User: The target is a DUF3168 domain-containing protein from Bacteroidota.

Target sequence: MVIQHSTFNIQHSQIMIGKTITTILNSDASITADVADRIYPISSLAEGTPSIYYIIKFLQGNVKNGLGNAEWEITIMTMCNDYDSAWDLSFRIKEAFEMKLSQMVGTVKIVNVKDVTIEDEFEFNANETFGTLIKIRLKTNTLTA

Starting binder: SEAIRKEYAEIKKKYRRFARKTAKPNSEALAEAKAAGDKKKAKIIEGKLKRGRRFFGSFFDVLVEVEQQVLDANS

Predicted structure:
């Protein structure tokens, strides 16, 4: 069974989706008011609070040279300075993605935004830091490179 | 490949460090509560530690899955 897509195609699409995610988040003033530019891919060694970290998991798709339809599971971890801020940020993130439904973000069309779940949360007791996990099932179509 | 494994080792080290930093104050508070014989407080803190382990465990599971996807794509 051949389960490997072209290495270049999958990695190229993940880079493009990373730009898509950060563009969605950075263009929302209510989000950047809290986190400024502290929106980190998992590959970043940067740290800060309040902040957003994200992981991109490829679920399925027919991608070629970074183009075409794909489905992703985006896992987002927020780190905030209090409970209310963490939940407010989570809802702003959910809304920011949902508002892009059927729109272009750069060369990527947001075909569907579904199964958005916001999971509670741990308390970093001594530091009063709160985190949430947000999972978004994102369907995209990358139209040009 | 070896470069991908090394990259993900550093990423995992970062998030293990996050998990330890978030757990340390609760672990210290748990030890204090047990030494004081405060069973109610100890139970509350154990719950916080359990939730933290689940939270970071969930995040780590996704990270490990994505690492494997990248390795498979480059094999």
């Amino acid at each position: 069974m051949v389960i490997q897509h072209s290495t270049f195609n999958i990695q190229h699409s993940q880079i493009m989706i990373g730009k898509t995610i950060t563009t969605i988040l950075n263009s929302d003033a209510s989000i950047t008011a809290d986190v400024a530019d502290r929106i980190y891919p998992i590959s970043s060694l940067a740290e800060g609070t309040p902040s957003i970290y994200y992981i991109i998991k490829f679920l399925q798709g027919n991608v070629k040279n970074g183009l075409g339809n794909a489905e992703w599971e985006i896992t987002i971890m927020t780190m905030c300075n209090d409970y209310d801020s963490a939940w407010d940020l989570s809802f702003r993130i959910k809304e920011a993605f949902e508002m892009k439904l059927s729109q272009m973000v750069g060369t990527v069309k947001i075909v569907n935004v579904k199964d958005v779940t916001i999971e509670d949360e741990f308390e970093f007791n001594a530091n009063e830091t709160f985190g949430t996990l947000i999972k978004i099932r994102l369907k995209t179509n990358t139209l040009t490179a | 490949s070896e470069a991908i494994r090394k990259e993900y080792a550093e990423i995992k080290k970062k998030y293990r460090r996050f998990a330890r930093k978030t757990a340390k104050p609760n672990s210290e508070a748990l030890a204090e509560a047990k030494a004081a014989g405060d069973k109610k407080k100890a139970k509350i803190i154990e719950g916080k530690l359990k939730r933290g382990r689940r939270f970071f465990g969930s995040f780590f599971d996704v990270l490990v899955e994505v690492e494997q996807q990248v390795l498979d794509a480059n094999s």

Advisor: All structures and effects described here are computed predictions, with no binding measurements behind them.

User: What does N26A do in the binder's first helix?

Advisor: It is predicted to destabilize the complex severely. N26 only grazes target E123 and N125, yet the alanine mutant has no reliable pose. Such faint contacts don't explain the loss. The starting design remains the running best.

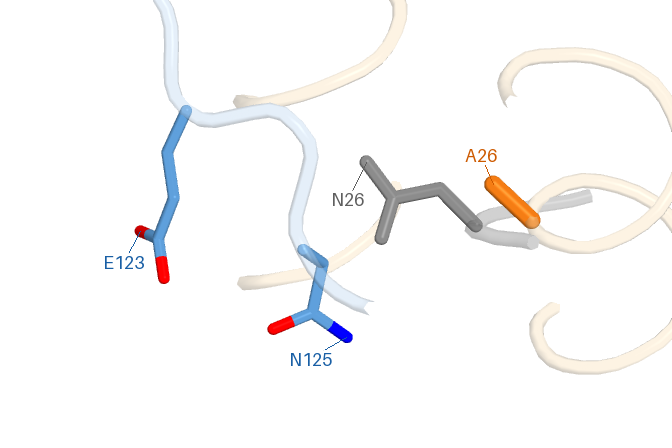
N26A laid onto the earlier pose near target E123 and N125, with the old side chain gray, the new one orange and target residues blue. Dashes in these pictures mark polar contacts in a single prediction; the description keeps to bonds found in a majority of the models.

User: And F59L, in the second helix?

Advisor: Predicted affinity is much lower, so it is dropped. F59 rests against target I42, I55, T75, M77 and L133, while leucine yields no dependable placement. The smaller side chain probably underfills this largely hydrophobic patch.

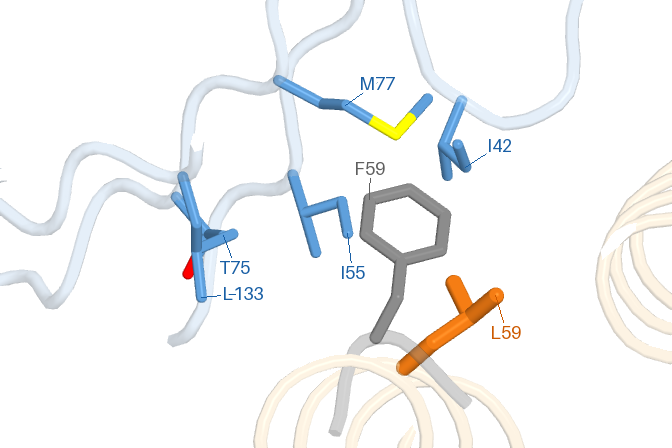
F59L with target I42, I55, T75, M77 and L133.

User: What about N26E?

Advisor: This mutation is predicted to be strongly deleterious and is rejected. The light touch on target E123 and N125 again gives way to an uncertain pose, for reasons the contacts leave unclear.

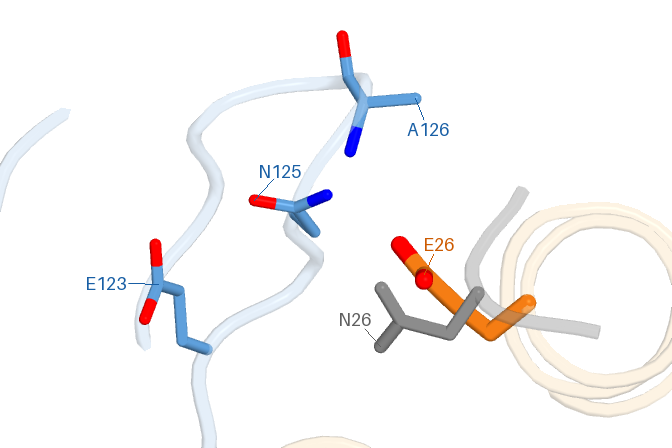
N26E laid onto the earlier pose near target E123, N125 and A126.

User: How does P25G fare?

Advisor: It is predicted to stabilize the complex greatly and becomes the running best. P25 leans on target A126, whereas G25 hydrogen-bonds through its backbone to N125. Binder N26 gains a hydrogen bond to the target's A126 backbone and binder K48 meets F122, though binder K14 and A73 lose contacts. Proline is rigid and lacks an amide hydrogen, so removing it may let this stretch settle against the target loop.

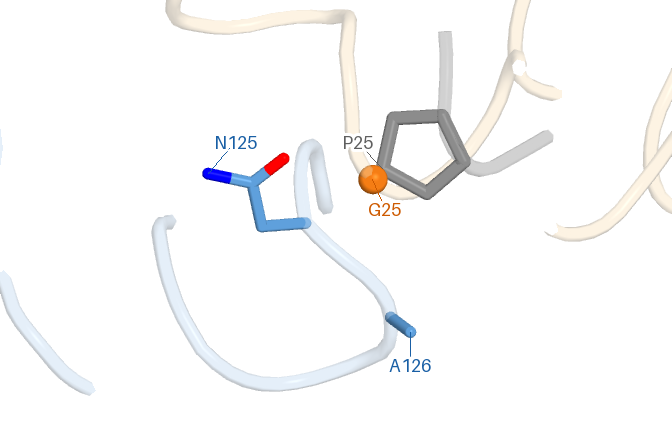
P25G with target N125 and A126.

User: What happens with K48Q, in the second helix?

Advisor: Predicted affinity is higher, and the running best now carries both P25G and K48Q. K48 touches target F122 and forms a salt bridge with E123; the uncharged glutamine lies against N125 instead. Binder T22 gains target F122, N127 and T129, while binder I11, N26 and R51 each give up a contact. The closer seating of the first helix may outweigh the lost salt bridge.

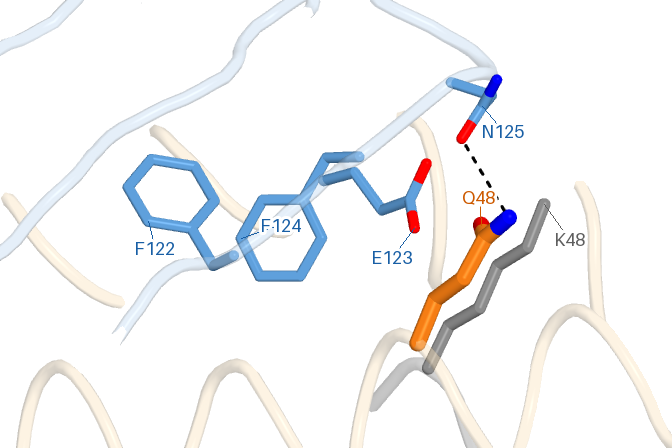
K48Q with target F122, E123, F124 and N125.

User: And F59Y?

Advisor: It is predicted to destabilize the complex and is not kept. Tyrosine retains much of phenylalanine's packing and hydrogen-bonds to the target's Y54 backbone, but loses Y53 and I76. Burying a hydroxyl here may cost more than that bond returns.

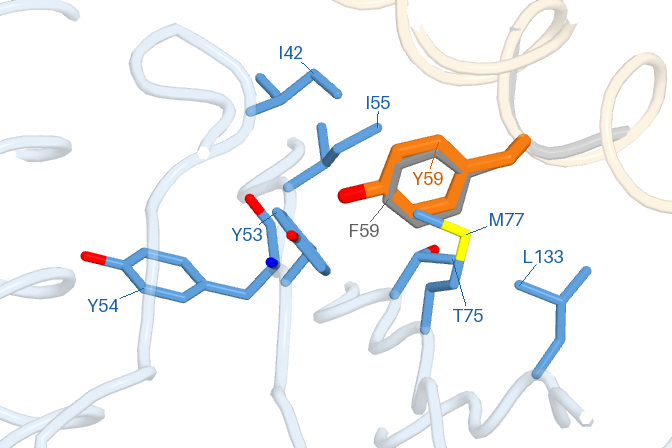
F59Y with target I42, Y53, Y54, I55, T75, M77 and L133.

User: What does G25Q do?

Advisor: It is predicted to be neutral, so glycine stays. Glutamine lies against target A126 and N127, which glycine only brushes, while binder T22 loses target T129. This suggests the earlier gain comes from removing proline more than from glycine itself.

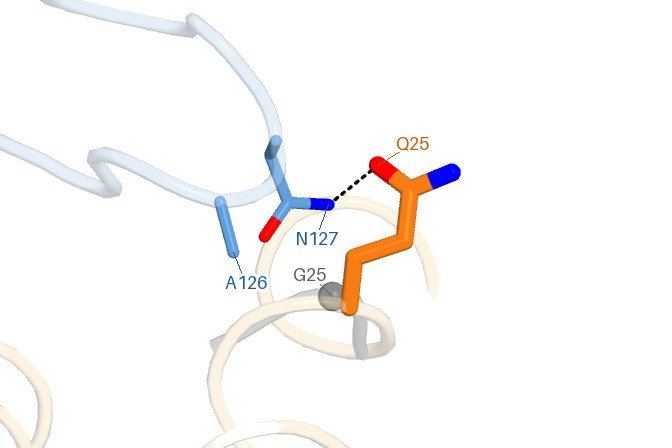
G25Q with target A126 and N127.

User: How about V70T, near the binder's C-terminus?

Advisor: Predicted affinity is about the same, and valine stays. V70 packs against target I10 and Q11, while the more polar threonine just skims Q11. This peripheral contact seems to contribute little.

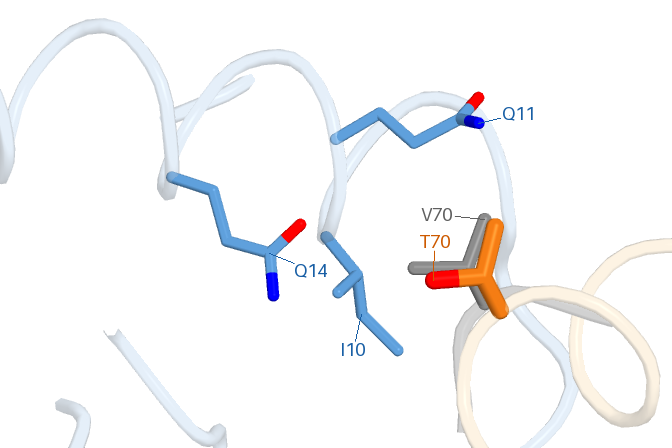
V70T with target I10, Q11 and Q14.

User: And L49W, in the second helix?

Advisor: The mutation is predicted to be deleterious and is dropped. Leucine grazes target F124, and tryptophan finds no lasting target contact. The interface doesn't explain the decline, though the bulky ring might disturb the binder's own packing.

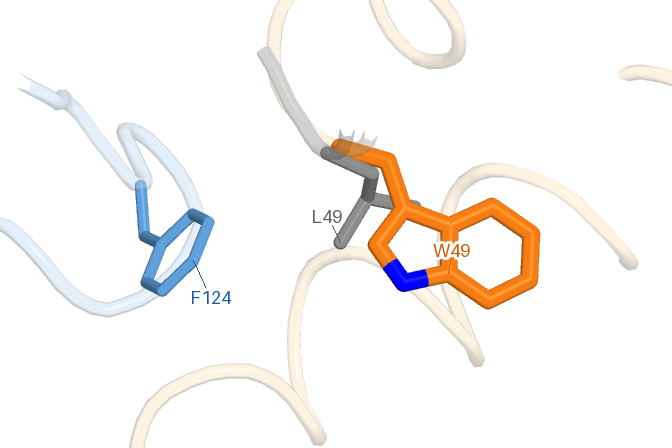
L49W with target F124.

User: What does N26E do on the current running best?

Advisor: Here it is predicted to be neutral, and asparagine stays. N26 now sits against target F124 and hydrogen-bonds to the N125 and A126 backbone. Glutamate preserves these and adds packing on A126 and a bond to the N127 backbone, while binder F56 loses target F124. A mutation's effect can depend on its background: with P25G and K48Q present, the pose may be secure enough to tolerate this one.

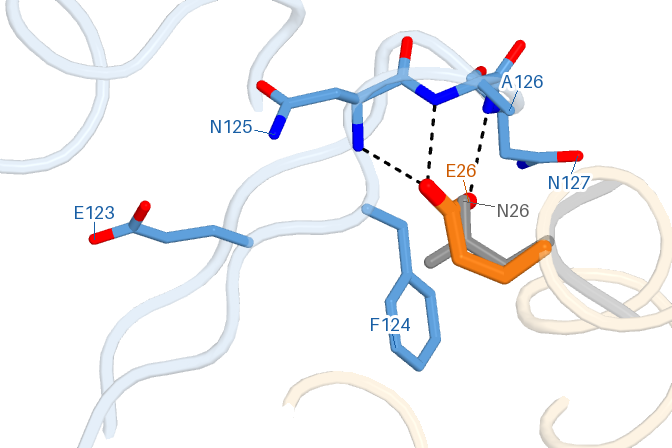
N26E with target E123, F124, N125, A126 and N127.

User: What about T22I, in the first helix?

Advisor: Predicted affinity barely changes, so it is not adopted. Like threonine, isoleucine touches target F122, F124 and T129 and bonds to N127 through its backbone. It also reaches M79, without evident benefit.

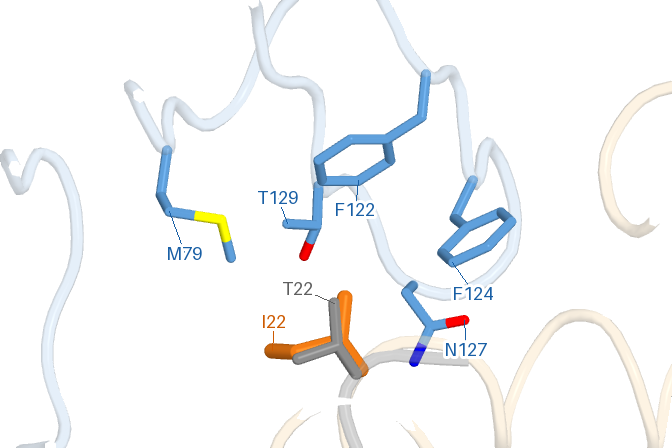
T22I with target M79, F122, F124, N127 and T129.

User: And its neighbor, K21M?

Advisor: The effect is predicted to be neutral, and lysine stays. Methionine gives up the salt bridge with target E47 and only brushes N127. That charge pair appears dispensable, perhaps because water competes for both partners.

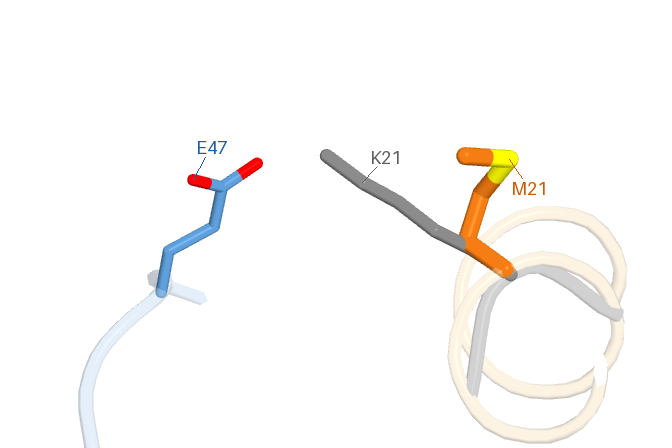
K21M with target E47.

User: How does F56W fare in the second helix?

Advisor: It is predicted to destabilize the complex and is rejected. F56 nestles against target M77, F122 and F124. Tryptophan keeps M77 and hydrogen-bonds to E121, but leaves both aromatic partners. The pose shifts, separating binder F18, K21 and T22 from target L45, E47 and F122, respectively. The larger ring probably doesn't fit the original arrangement.

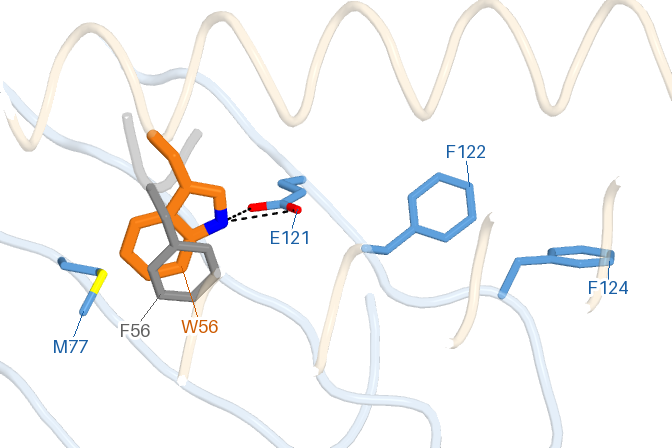
F56W with target M77, E121, F122 and F124.

User: What happens with T22A?

Advisor: Predicted affinity is essentially unchanged, so threonine stays. Alanine loses target F122 and T129 but keeps F124 and the backbone bond to N127. Since isoleucine is also tolerated, the backbone's placement may matter more here than the side chain.

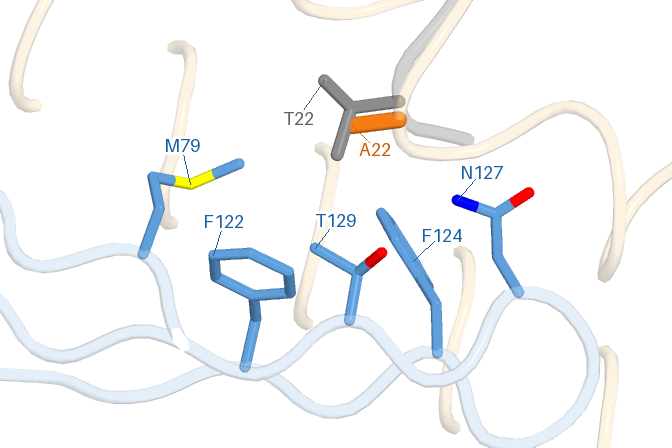
T22A with target M79, F122, F124, N127 and T129.

User: And A73M, near the C-terminus?

Advisor: It is predicted to be neutral and is not carried forward. Alanine touches target I10, and methionine adds F8 and F58, while binder E65 loses its packing on target K57. Extra hydrophobic contact at this edge seems to bring no net gain.

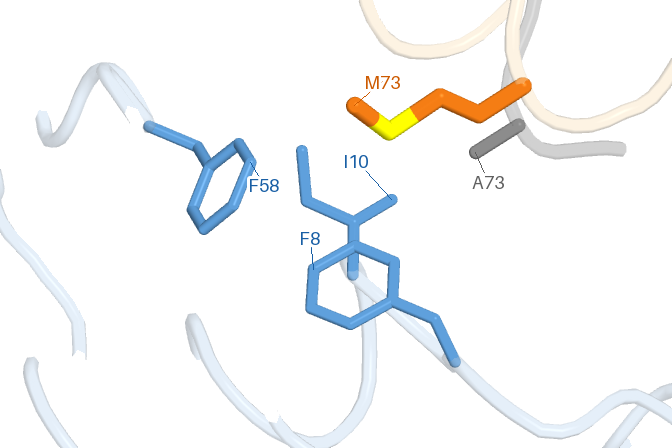
A73M with target F8, I10 and F58.

User: What does F59W do?

Advisor: Predicted affinity is lower, so phenylalanine stays. Tryptophan keeps all of its target partners and adds Y54, so lost packing at this position is not the explanation. Together with leucine and tyrosine, it suggests a site matched to phenylalanine's size, shape and nonpolar ring.

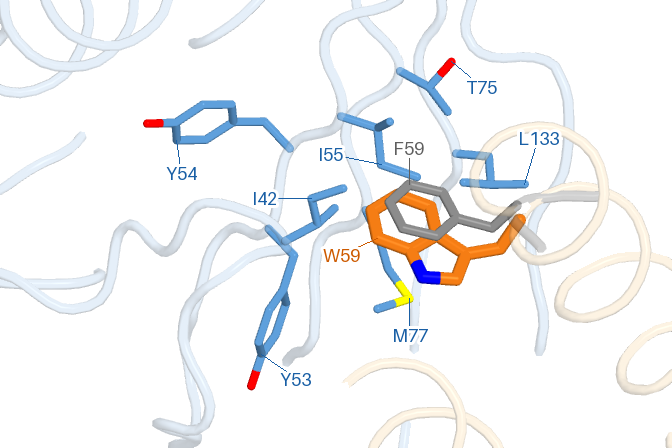
F59W with target I42, Y53, Y54, I55, T75, M77 and L133.

User: Which design is best overall, and what does this target want?

Advisor: The best design carries P25G and K48Q, with a confidently modelled interface and much higher predicted affinity than the start.

Final binder: SEAIRKEYAEIKKKYRRFARKTAKGNSEALAEAKAAGDKKKAKIIEGQLKRGRRFFGSFFDVLVEVEQQVLDANS

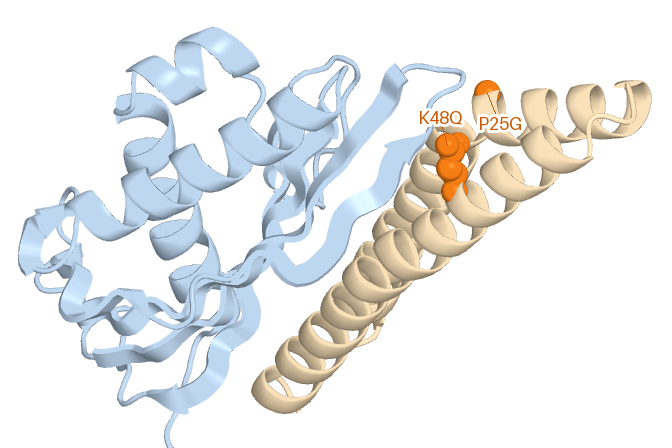
The final complex, with the target pale blue, the binder pale orange and side chains that differ from the start as orange spheres.

The predictions favor an aromatic core against the target's strands. Binder F59 covers the patch around target I42, I55, M77 and L133, and binder F56 meets target M77, F122 and F124. Phenylalanine beats every replacement tried at either position. Binder F18, F55, V62 and V66 extend this hydrophobic surface, though no mutant tests them.

Beside the target loop from N125 to N127, the predictions favor a non-proline residue at binder position 25 and glutamine over lysine at 48. Position 26 suits a polar side chain that can hydrogen-bond to the loop's backbone, with asparagine the safer choice across backgrounds. Binder positions 21, 22, 70 and 73 tolerate the changes tried.

The predictions argue against proline at binder position 25, tryptophan at 49 or 56, and a smaller, larger or more polar side chain at 59. Added contacts alone do not ensure higher predicted affinity.